The target was a helix-turn-helix protein from Cyanobacteriota.

Target sequence, possibly a single domain: MSRKDRRQEGDSPLEDLRLARTELTQDEFCVMIGIPRATYQRWIKGQTDAKPTIKQLKALARLLKIERIDDLPDDFGPRDRSHSQEEVE

Starting nanobody, numbered sequentially along the chain: QVQLQESGGGLVQPGGSLRLSCAASGFTISDNSVGWFRQAPGKEREFVAASIRFVGMTNYADSVKGRFTISTDNAKNTVYLQMNSLNSGDTAVYYCAALPPSDSSSILGPPKFYWGQGTQVTVSS

Predicted complex (target, then binder):
Amino acid sequence: MSRKDRRQEGDSPLEDLRLARTELTQDEFCVMIGIPRATYQRWIKGQTDAKPTIKQLKALARLLKIERIDDLPDDFGPRDRSHSQEEVE
Amino acid sequence: QVQLQESGGGLVQPGGSLRLSCAASGFTISDNSVGWFRQAPGKEREFVAASIRFVGMTNYADSVKGRFTISTDNAKNTVYLQMNSLNSGDTAVYYCAALPPSDSSSILGPPKFYWGQGTQVTVSS
């Protein structure tokens, strides 16, 4: 059955691509690219900068059918990064 | 048509071992990524082990590293999960999963996992 997962809080280009170009849940997507789900969550919420290894980036690009480097999002975190530095502490 | 059938589950004492099998049909496991997931009652399904063919990675959840081993027998088109040193936290339904390579056939649409029906593993004293 299709997943009913919604976009996480924050508006992430990477999460948009997962939802638009795959039927993979976040857990499944993370398994395929070789990162922990918690790390993916921190990336798409802008809590840490995404730093995939080259092998992880190749897996991500193949799953998302991204053929050109220029088509990769410049940032995996929320599009409005001014809110990713909240004073939540 | 892609089909996955798990077997080998059962009741085992703590410290014991089991080997789960997952027979595949409709695709060749040597050409595909394969994995194991598990789900305990009332919890989300969680990743256990995977072999990601198109980038040559084998990954394990931290909770099973050193105790579980994923492997394949290409002649039998079967993937295995060898589970050693079992404890009560390993009690769950175990699911086999396959992801056909996205570059093999686009007739199936976007990438997705194909799931088996699951096999119960119960670790109790």

All structures and binding outcomes described here are computed predictions, with no experimental measurement behind them.

## Round 1: positions 54, 102 and 112

The combination p.Phe54Tyr/p.Ser102Asp/p.Lys112Asn reduced predicted binding relative to the template, the best design so far and initially the starting nanobody. In the template, Phe54 in CDR2 lay against target Met32, Ala59, Arg62 and Leu63 and formed a backbone hydrogen bond to Arg62. In CDR3, Ser102 grazed target Arg62 and Lys65, while Lys112 rested on Glu23. The variant could not be placed reliably. A tyrosine hydroxyl may have suited the largely nonpolar site poorly, but the three effects could not be separated.

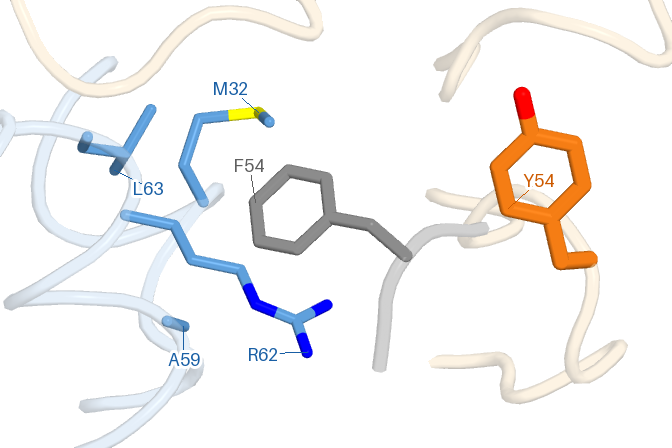
The p.Phe54Tyr substitution overlaid on the template pose, with the old side chain in gray, the new one in orange and target Met32, Ala59, Arg62 and Leu63 in blue. Dashes in these pictures mark polar contacts in a single prediction; the discussion ignores those that don't recur across predictions.

## Round 2: position 50

The CDR2 substitution p.Ala50Tyr was predicted to be neutral. Alanine had only just reached target Val31, whereas tyrosine packed against both Val31 and Met32, and binder Pro111 gained contact with target Thr22. This helical surface evidently had room for an aromatic ring, but the extra contact brought no advantage, and alanine was kept.

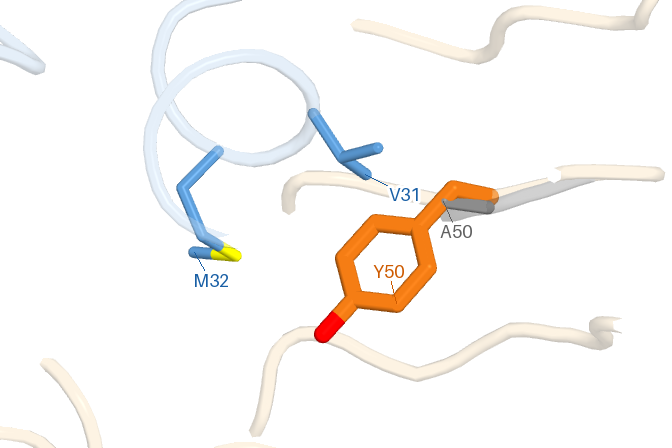
The p.Ala50Tyr substitution beside target Val31 and Met32.

## Round 3: position 59

Predicted binding was unchanged by p.Asn59Thr. Asn59, in CDR2, had made marginal contact with target Val31 and Gly34. Threonine made no persistent contact, although binder Met57 now lay against Gly34. Position 59 appeared to contribute little in this template, which was retained.

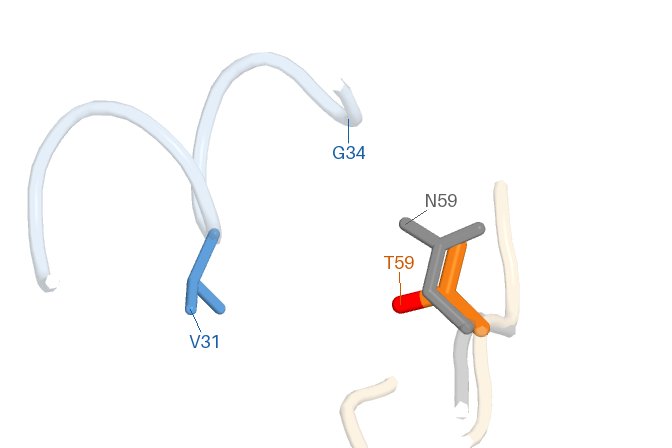
The p.Asn59Thr substitution with target Val31 and Gly34.

## Round 4: position 102

With p.Ser102Arg, the modelled interface neither improved nor deteriorated. Serine had sat at the fringe of target Arg62 and Lys65, and arginine brought a positive charge close to Arg62. Like charges repel, but a flexible side chain at the edge of an interface can be screened by solvent, which may explain the tolerance. The substitution was not adopted.

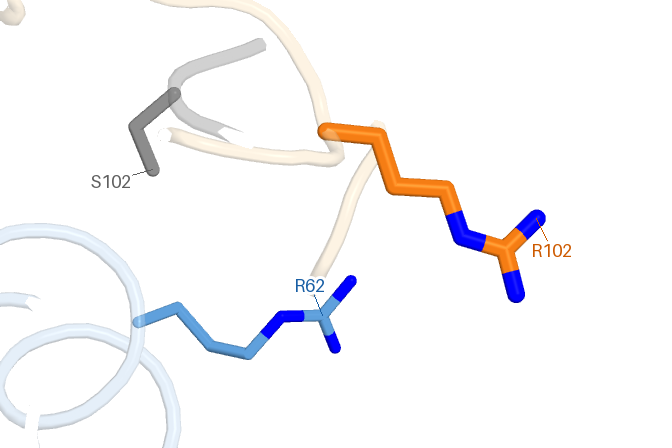
The p.Ser102Arg substitution near target Arg62, with the template overlaid on the variant pose.

## Round 5: position 113

The CDR3 substitution p.Phe113Asn was predicted to be strongly deleterious. Phe113 had covered target Leu24, Glu28 and Met32, spanning a loop and the adjoining helix. With asparagine, no dependable binding arrangement emerged. A small polar amide offers little surface to leucine and methionine, so the ring had probably served as a hydrophobic anchor.

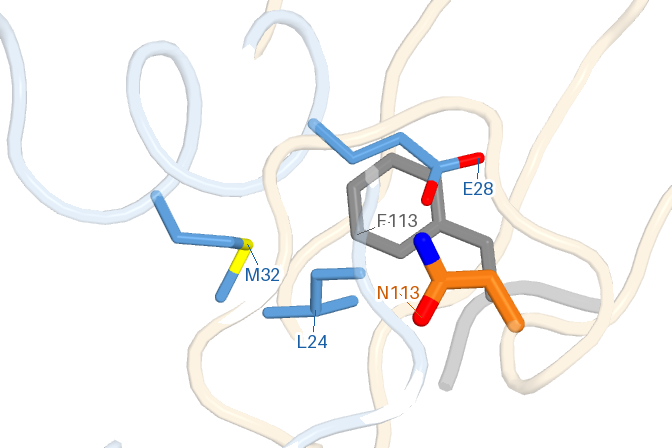
The p.Phe113Asn substitution overlaid on the template pose, with target Leu24, Glu28 and Met32.

## Round 6: position 57

Introducing p.Met57Leu in CDR2 left predicted binding essentially unchanged. Methionine had rested against target Lys55, whereas the shorter, branched leucine had no consistent partner. Binder Pro111 again picked up target Thr22. The methionine contact seemed dispensable, but the template stayed as it was.

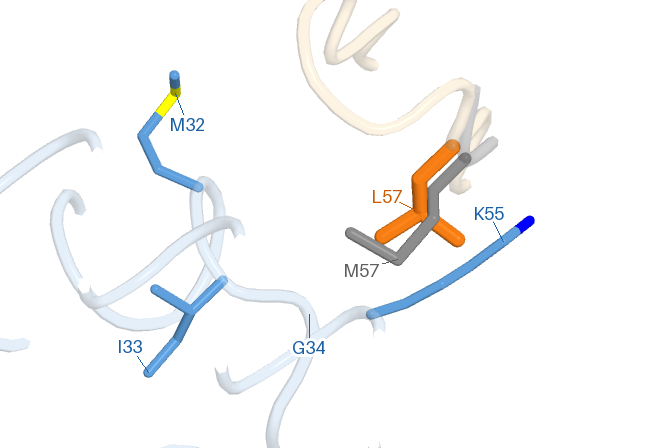
The p.Met57Leu substitution with target Met32, Ile33, Gly34 and Lys55.

## Round 7: position 33

The modelled interface improved with p.Ser33Ala in CDR1, and this variant became the template. Both serine and alanine packed against target Met32, so removing a hydroxyl beside a nonpolar side chain was a plausible source of the benefit. Binder Met57 also gained contact with target Gly34, and Pro111 with Thr22. Each of those contacts had appeared in neutral rounds, however, so neither readily explained the gain.

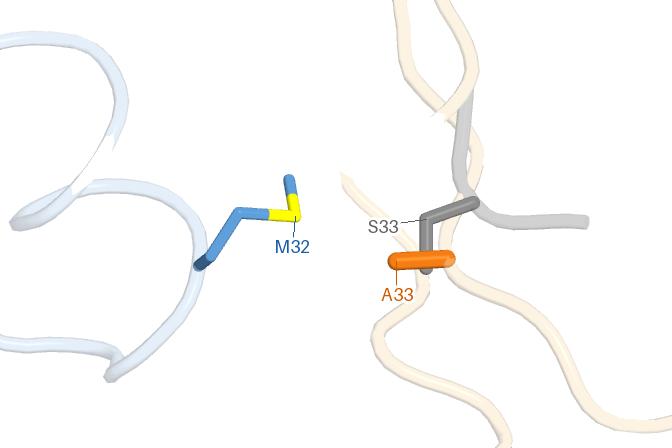
The p.Ser33Ala substitution next to target Met32.

## Round 8: position 56

The CDR2 substitution p.Gly56Asp had a neutral predicted effect and was not carried forward. Glycine and aspartate made the same backbone hydrogen bond to target Lys55. Although a carboxylate might have been expected to pair with the lysine, no salt bridge appeared, and the interaction remained a main-chain one.

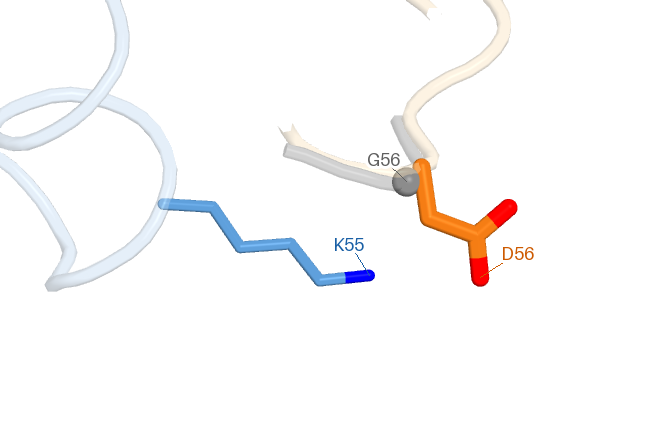
The p.Gly56Asp substitution with target Lys55.

## Round 9: positions 55, 111 and 112

Predicted binding was sharply reduced by p.Val55Pro/p.Pro111Leu/p.Lys112Arg, and the template was retained. Val55, in CDR2, had lain against helical Lys58 and Ala59 of the target. In CDR3, Pro111 had contacted target Thr22 and formed a main-chain hydrogen bond with Glu23, against which Lys112 also rested. The variant yielded no credible pose. Proline at position 55 might have distorted CDR2, but two parts of the interface had changed together, and no single substitution could be blamed.

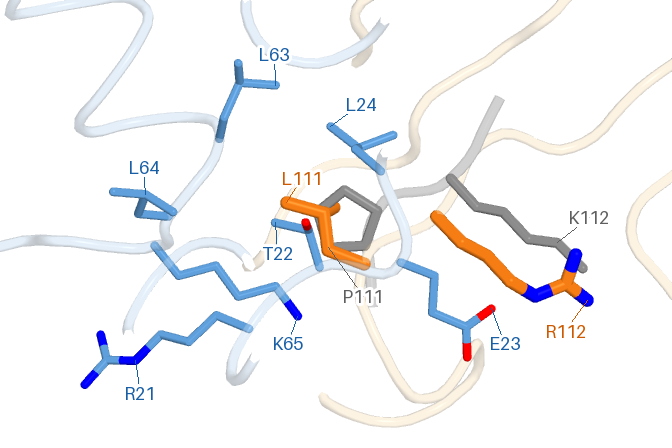
The p.Pro111Leu/p.Lys112Arg substitutions with target Arg21, Thr22, Glu23, Leu24, Leu63, Leu64 and Lys65.

## Round 10: positions 53, 101 and 111

The combination p.Arg53Gly/p.Pro101Val/p.Pro111Leu was predicted to be beneficial and became the template. Position 53, in CDR2, had no lasting target contact before or after. In CDR3, Val101 packed against target Arg62 and Leu63, where proline had made no stable contact. Leu111 kept the interactions with Thr22 and Glu23, reached Leu63 and added a main-chain hydrogen bond with Arg21. Unlike proline, leucine has a backbone NH to donate, which may have helped it pair with this stretch of the target.

Elsewhere, binder Ala50 gained contact with target Met32, Leu99 reached Leu24, and Asn59 hydrogen-bonded to the backbone of Val31. Binder Ala33, Phe37 and Met57 lost their respective contacts with Met32, Val31 and Gly34. Better coverage of Leu63 offered a reasonable explanation, although the gain belonged to the three substitutions jointly. The result also showed that Leu111, present in round 9, was compatible with a good predicted interface.

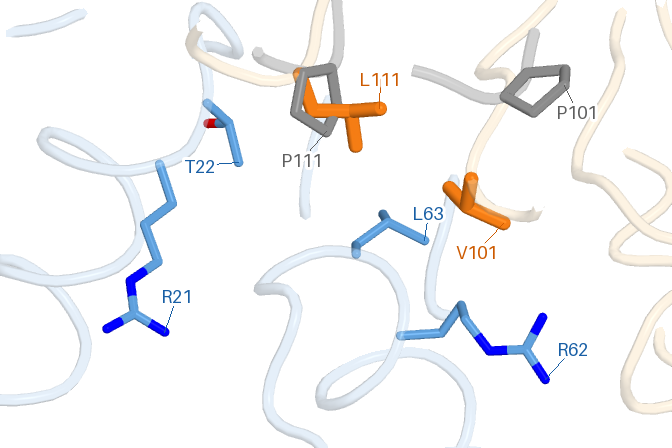
The p.Pro101Val/p.Pro111Leu substitutions with target Arg21, Thr22, Arg62 and Leu63.

## Round 11: position 101

The modelled interface deteriorated with p.Val101Ile, so valine was kept. Valine had touched both target Arg62 and Leu63, but isoleucine touched only Arg62. Binder Leu99 also lost Leu63, Ala50 lost Met32 and Lys112 lost Glu23, while Ala33 regained Met32. One extra methylene group apparently shifted the packing, suggesting that fit mattered more here than added hydrophobicity.

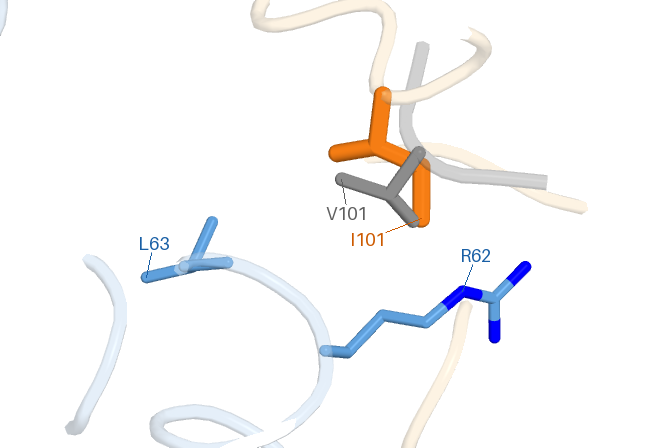
The p.Val101Ile substitution with target Arg62 and Leu63.

## Round 12: position 113

Predicted binding was greatly reduced by p.Phe113Arg, which was discarded. Arginine stayed against target Glu28 and formed a salt bridge with it, but gave up the phenylalanine's contacts with Leu24 and Met32. Binder Phe54, Leu99 and Val101 all lost contact with target Leu63. Together with round 5, this suggested that position 113 needed to cover the nonpolar surface, and that charge pairing could not compensate.

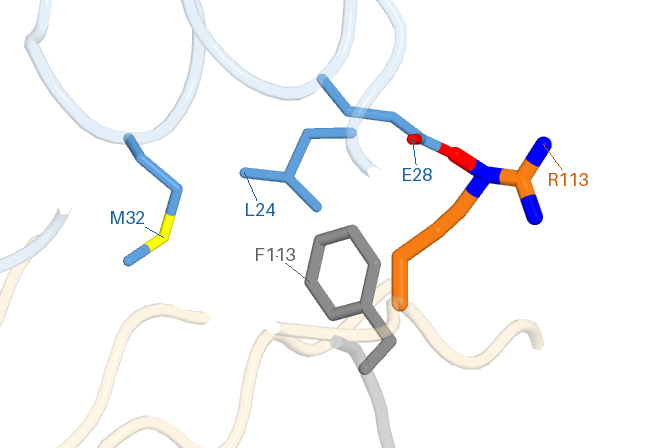
The p.Phe113Arg substitution with target Leu24, Glu28 and Met32.

## Round 13: position 111

A large predicted penalty followed p.Leu111Trp, and leucine was retained. Tryptophan preserved the contacts with target Thr22, Glu23 and Leu63, reached Lys65 and hydrogen-bonded to the Leu63 backbone. Binder Gly109 also gained a backbone hydrogen bond to Lys65. However, the main-chain bond with target Arg21 disappeared, and binder Phe54 and Val101 lost contact with Leu63. The bulky indole probably made its own contacts at the expense of the surrounding fit.

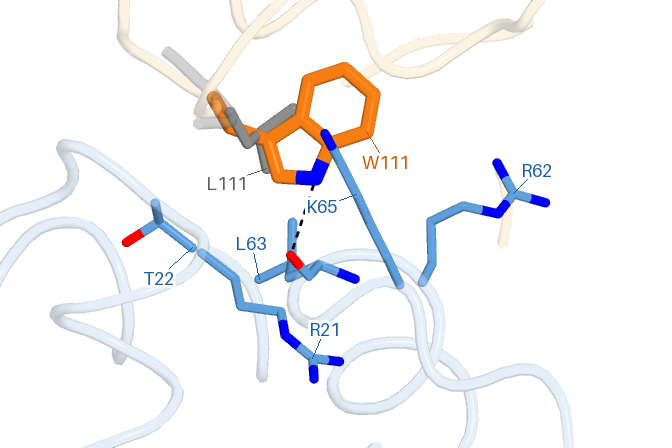
The p.Leu111Trp substitution with target Arg21, Thr22, Arg62, Leu63 and Lys65.

## Round 14: positions 56 and 103

Predicted binding was improved by p.Gly56Asp/p.Asp103Pro, and both substitutions entered the template. Position 56 kept its backbone hydrogen bond to target Lys55. In CDR3, Asp103 had lacked a stable partner, whereas proline packed against target Arg62 and may also have stiffened the loop. Binder Phe54 lost contact with target Leu63, so that loss was not always damaging. The neutral result of round 8 pointed towards Pro103 as the cause, but it came from an earlier template, and proline was never tested alone.

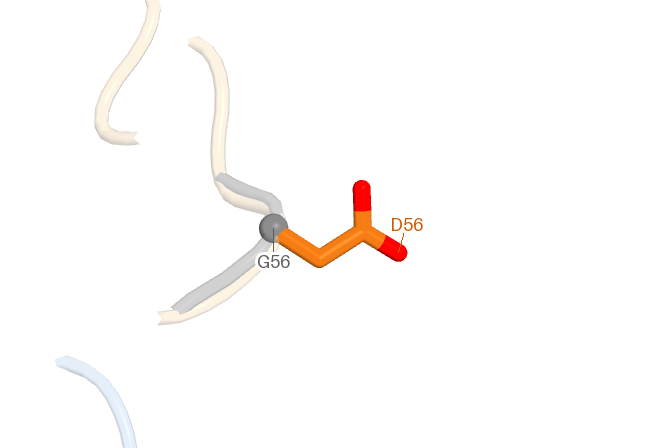
The p.Gly56Asp substitution, with no target residue close enough to be drawn.

## Round 15: positions 56 and 99

The pair p.Asp56Gly/p.Leu99Ile was predicted to be deleterious and was not adopted. Restoring glycine preserved the backbone bond to target Lys55. Leu99, in CDR3, had bridged target Leu24, Met32 and Leu63, whereas isoleucine reached only the first two. Branching closer to the backbone may have cost it the Leu63 contact, although a contribution from position 56 could not be excluded.

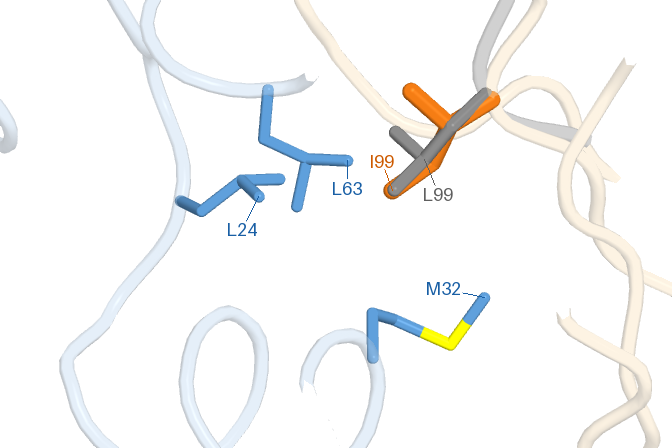
The p.Leu99Ile substitution with target Leu24, Met32 and Leu63.

## Round 16: positions 52, 101 and 111

With p.Ile52Tyr/p.Val101Glu/p.Leu111Trp, the modelled interface deteriorated severely, and no reliable pose was obtained. Ile52, in CDR2, had packed against target Met32, and Val101 against Arg62 and Leu63. Leu111 had contacted Thr22 and Leu63 while pairing with the backbone of Arg21 and Glu23. Tryptophan had already proved costly alone. A charge beside Leu63 and a larger ring beside Met32 may have added to the penalty, but neither was isolated.

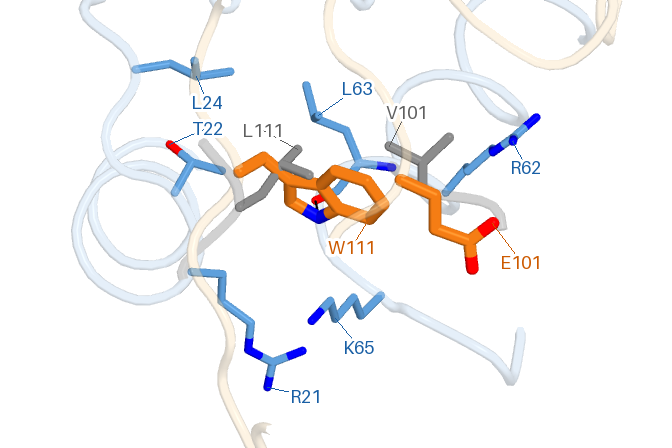
The p.Val101Glu/p.Leu111Trp substitutions with target Arg21, Thr22, Leu24, Arg62, Leu63 and Lys65.

## The resulting design

The best design was the template established in round 14, carrying p.Ser33Ala/p.Arg53Gly/p.Gly56Asp/p.Pro101Val/p.Asp103Pro/p.Pro111Leu. Its interface was modelled with confidence, and its predicted binding was much better than that of the starting nanobody.

Final sequence: QVQLQESGGGLVQPGGSLRLSCAASGFTISDNAVGWFRQAPGKEREFVAASIGFVDMTNYADSVKGRFTISTDNAKNTVYLQMNSLNSGDTAVYYCAALPVSPSSSILGPLKFYWGQGTQVTVSS

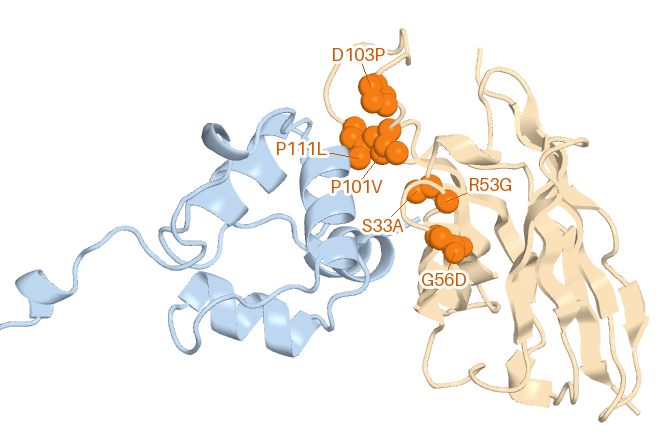
The whole final complex, with the target in pale blue, the binder in pale orange and side chains that differ from the start as orange spheres.

The predictions favored close hydrophobic coverage of target Leu24, Met32 and Leu63, chiefly by CDR3. The preferred binder residues were an aromatic Phe113 over Leu24, Glu28 and Met32, Leu99 bridging the three nonpolar residues, and a compact Val101 against Arg62 and Leu63. At position 111 they favored leucine, which reached Leu63 while its backbone paired with Arg21 and Glu23. Alanine was preferred to serine at position 33, and Pro103 against target Arg62 accompanied a further gain.

Supporting contacts came from binder Phe47 on target Val31, Ala50 and Ile52 on Met32, and Phe54 and Val55 on the helix running from Lys55 to Arg62. Positions 50, 56, 57, 59 and 102 tolerated the single substitutions tried, without predicted benefit. The predictions argued against polar or charged residues at position 113, even with a salt bridge, against extra bulk at positions 101 and 111, and, less certainly, against isoleucine at position 99.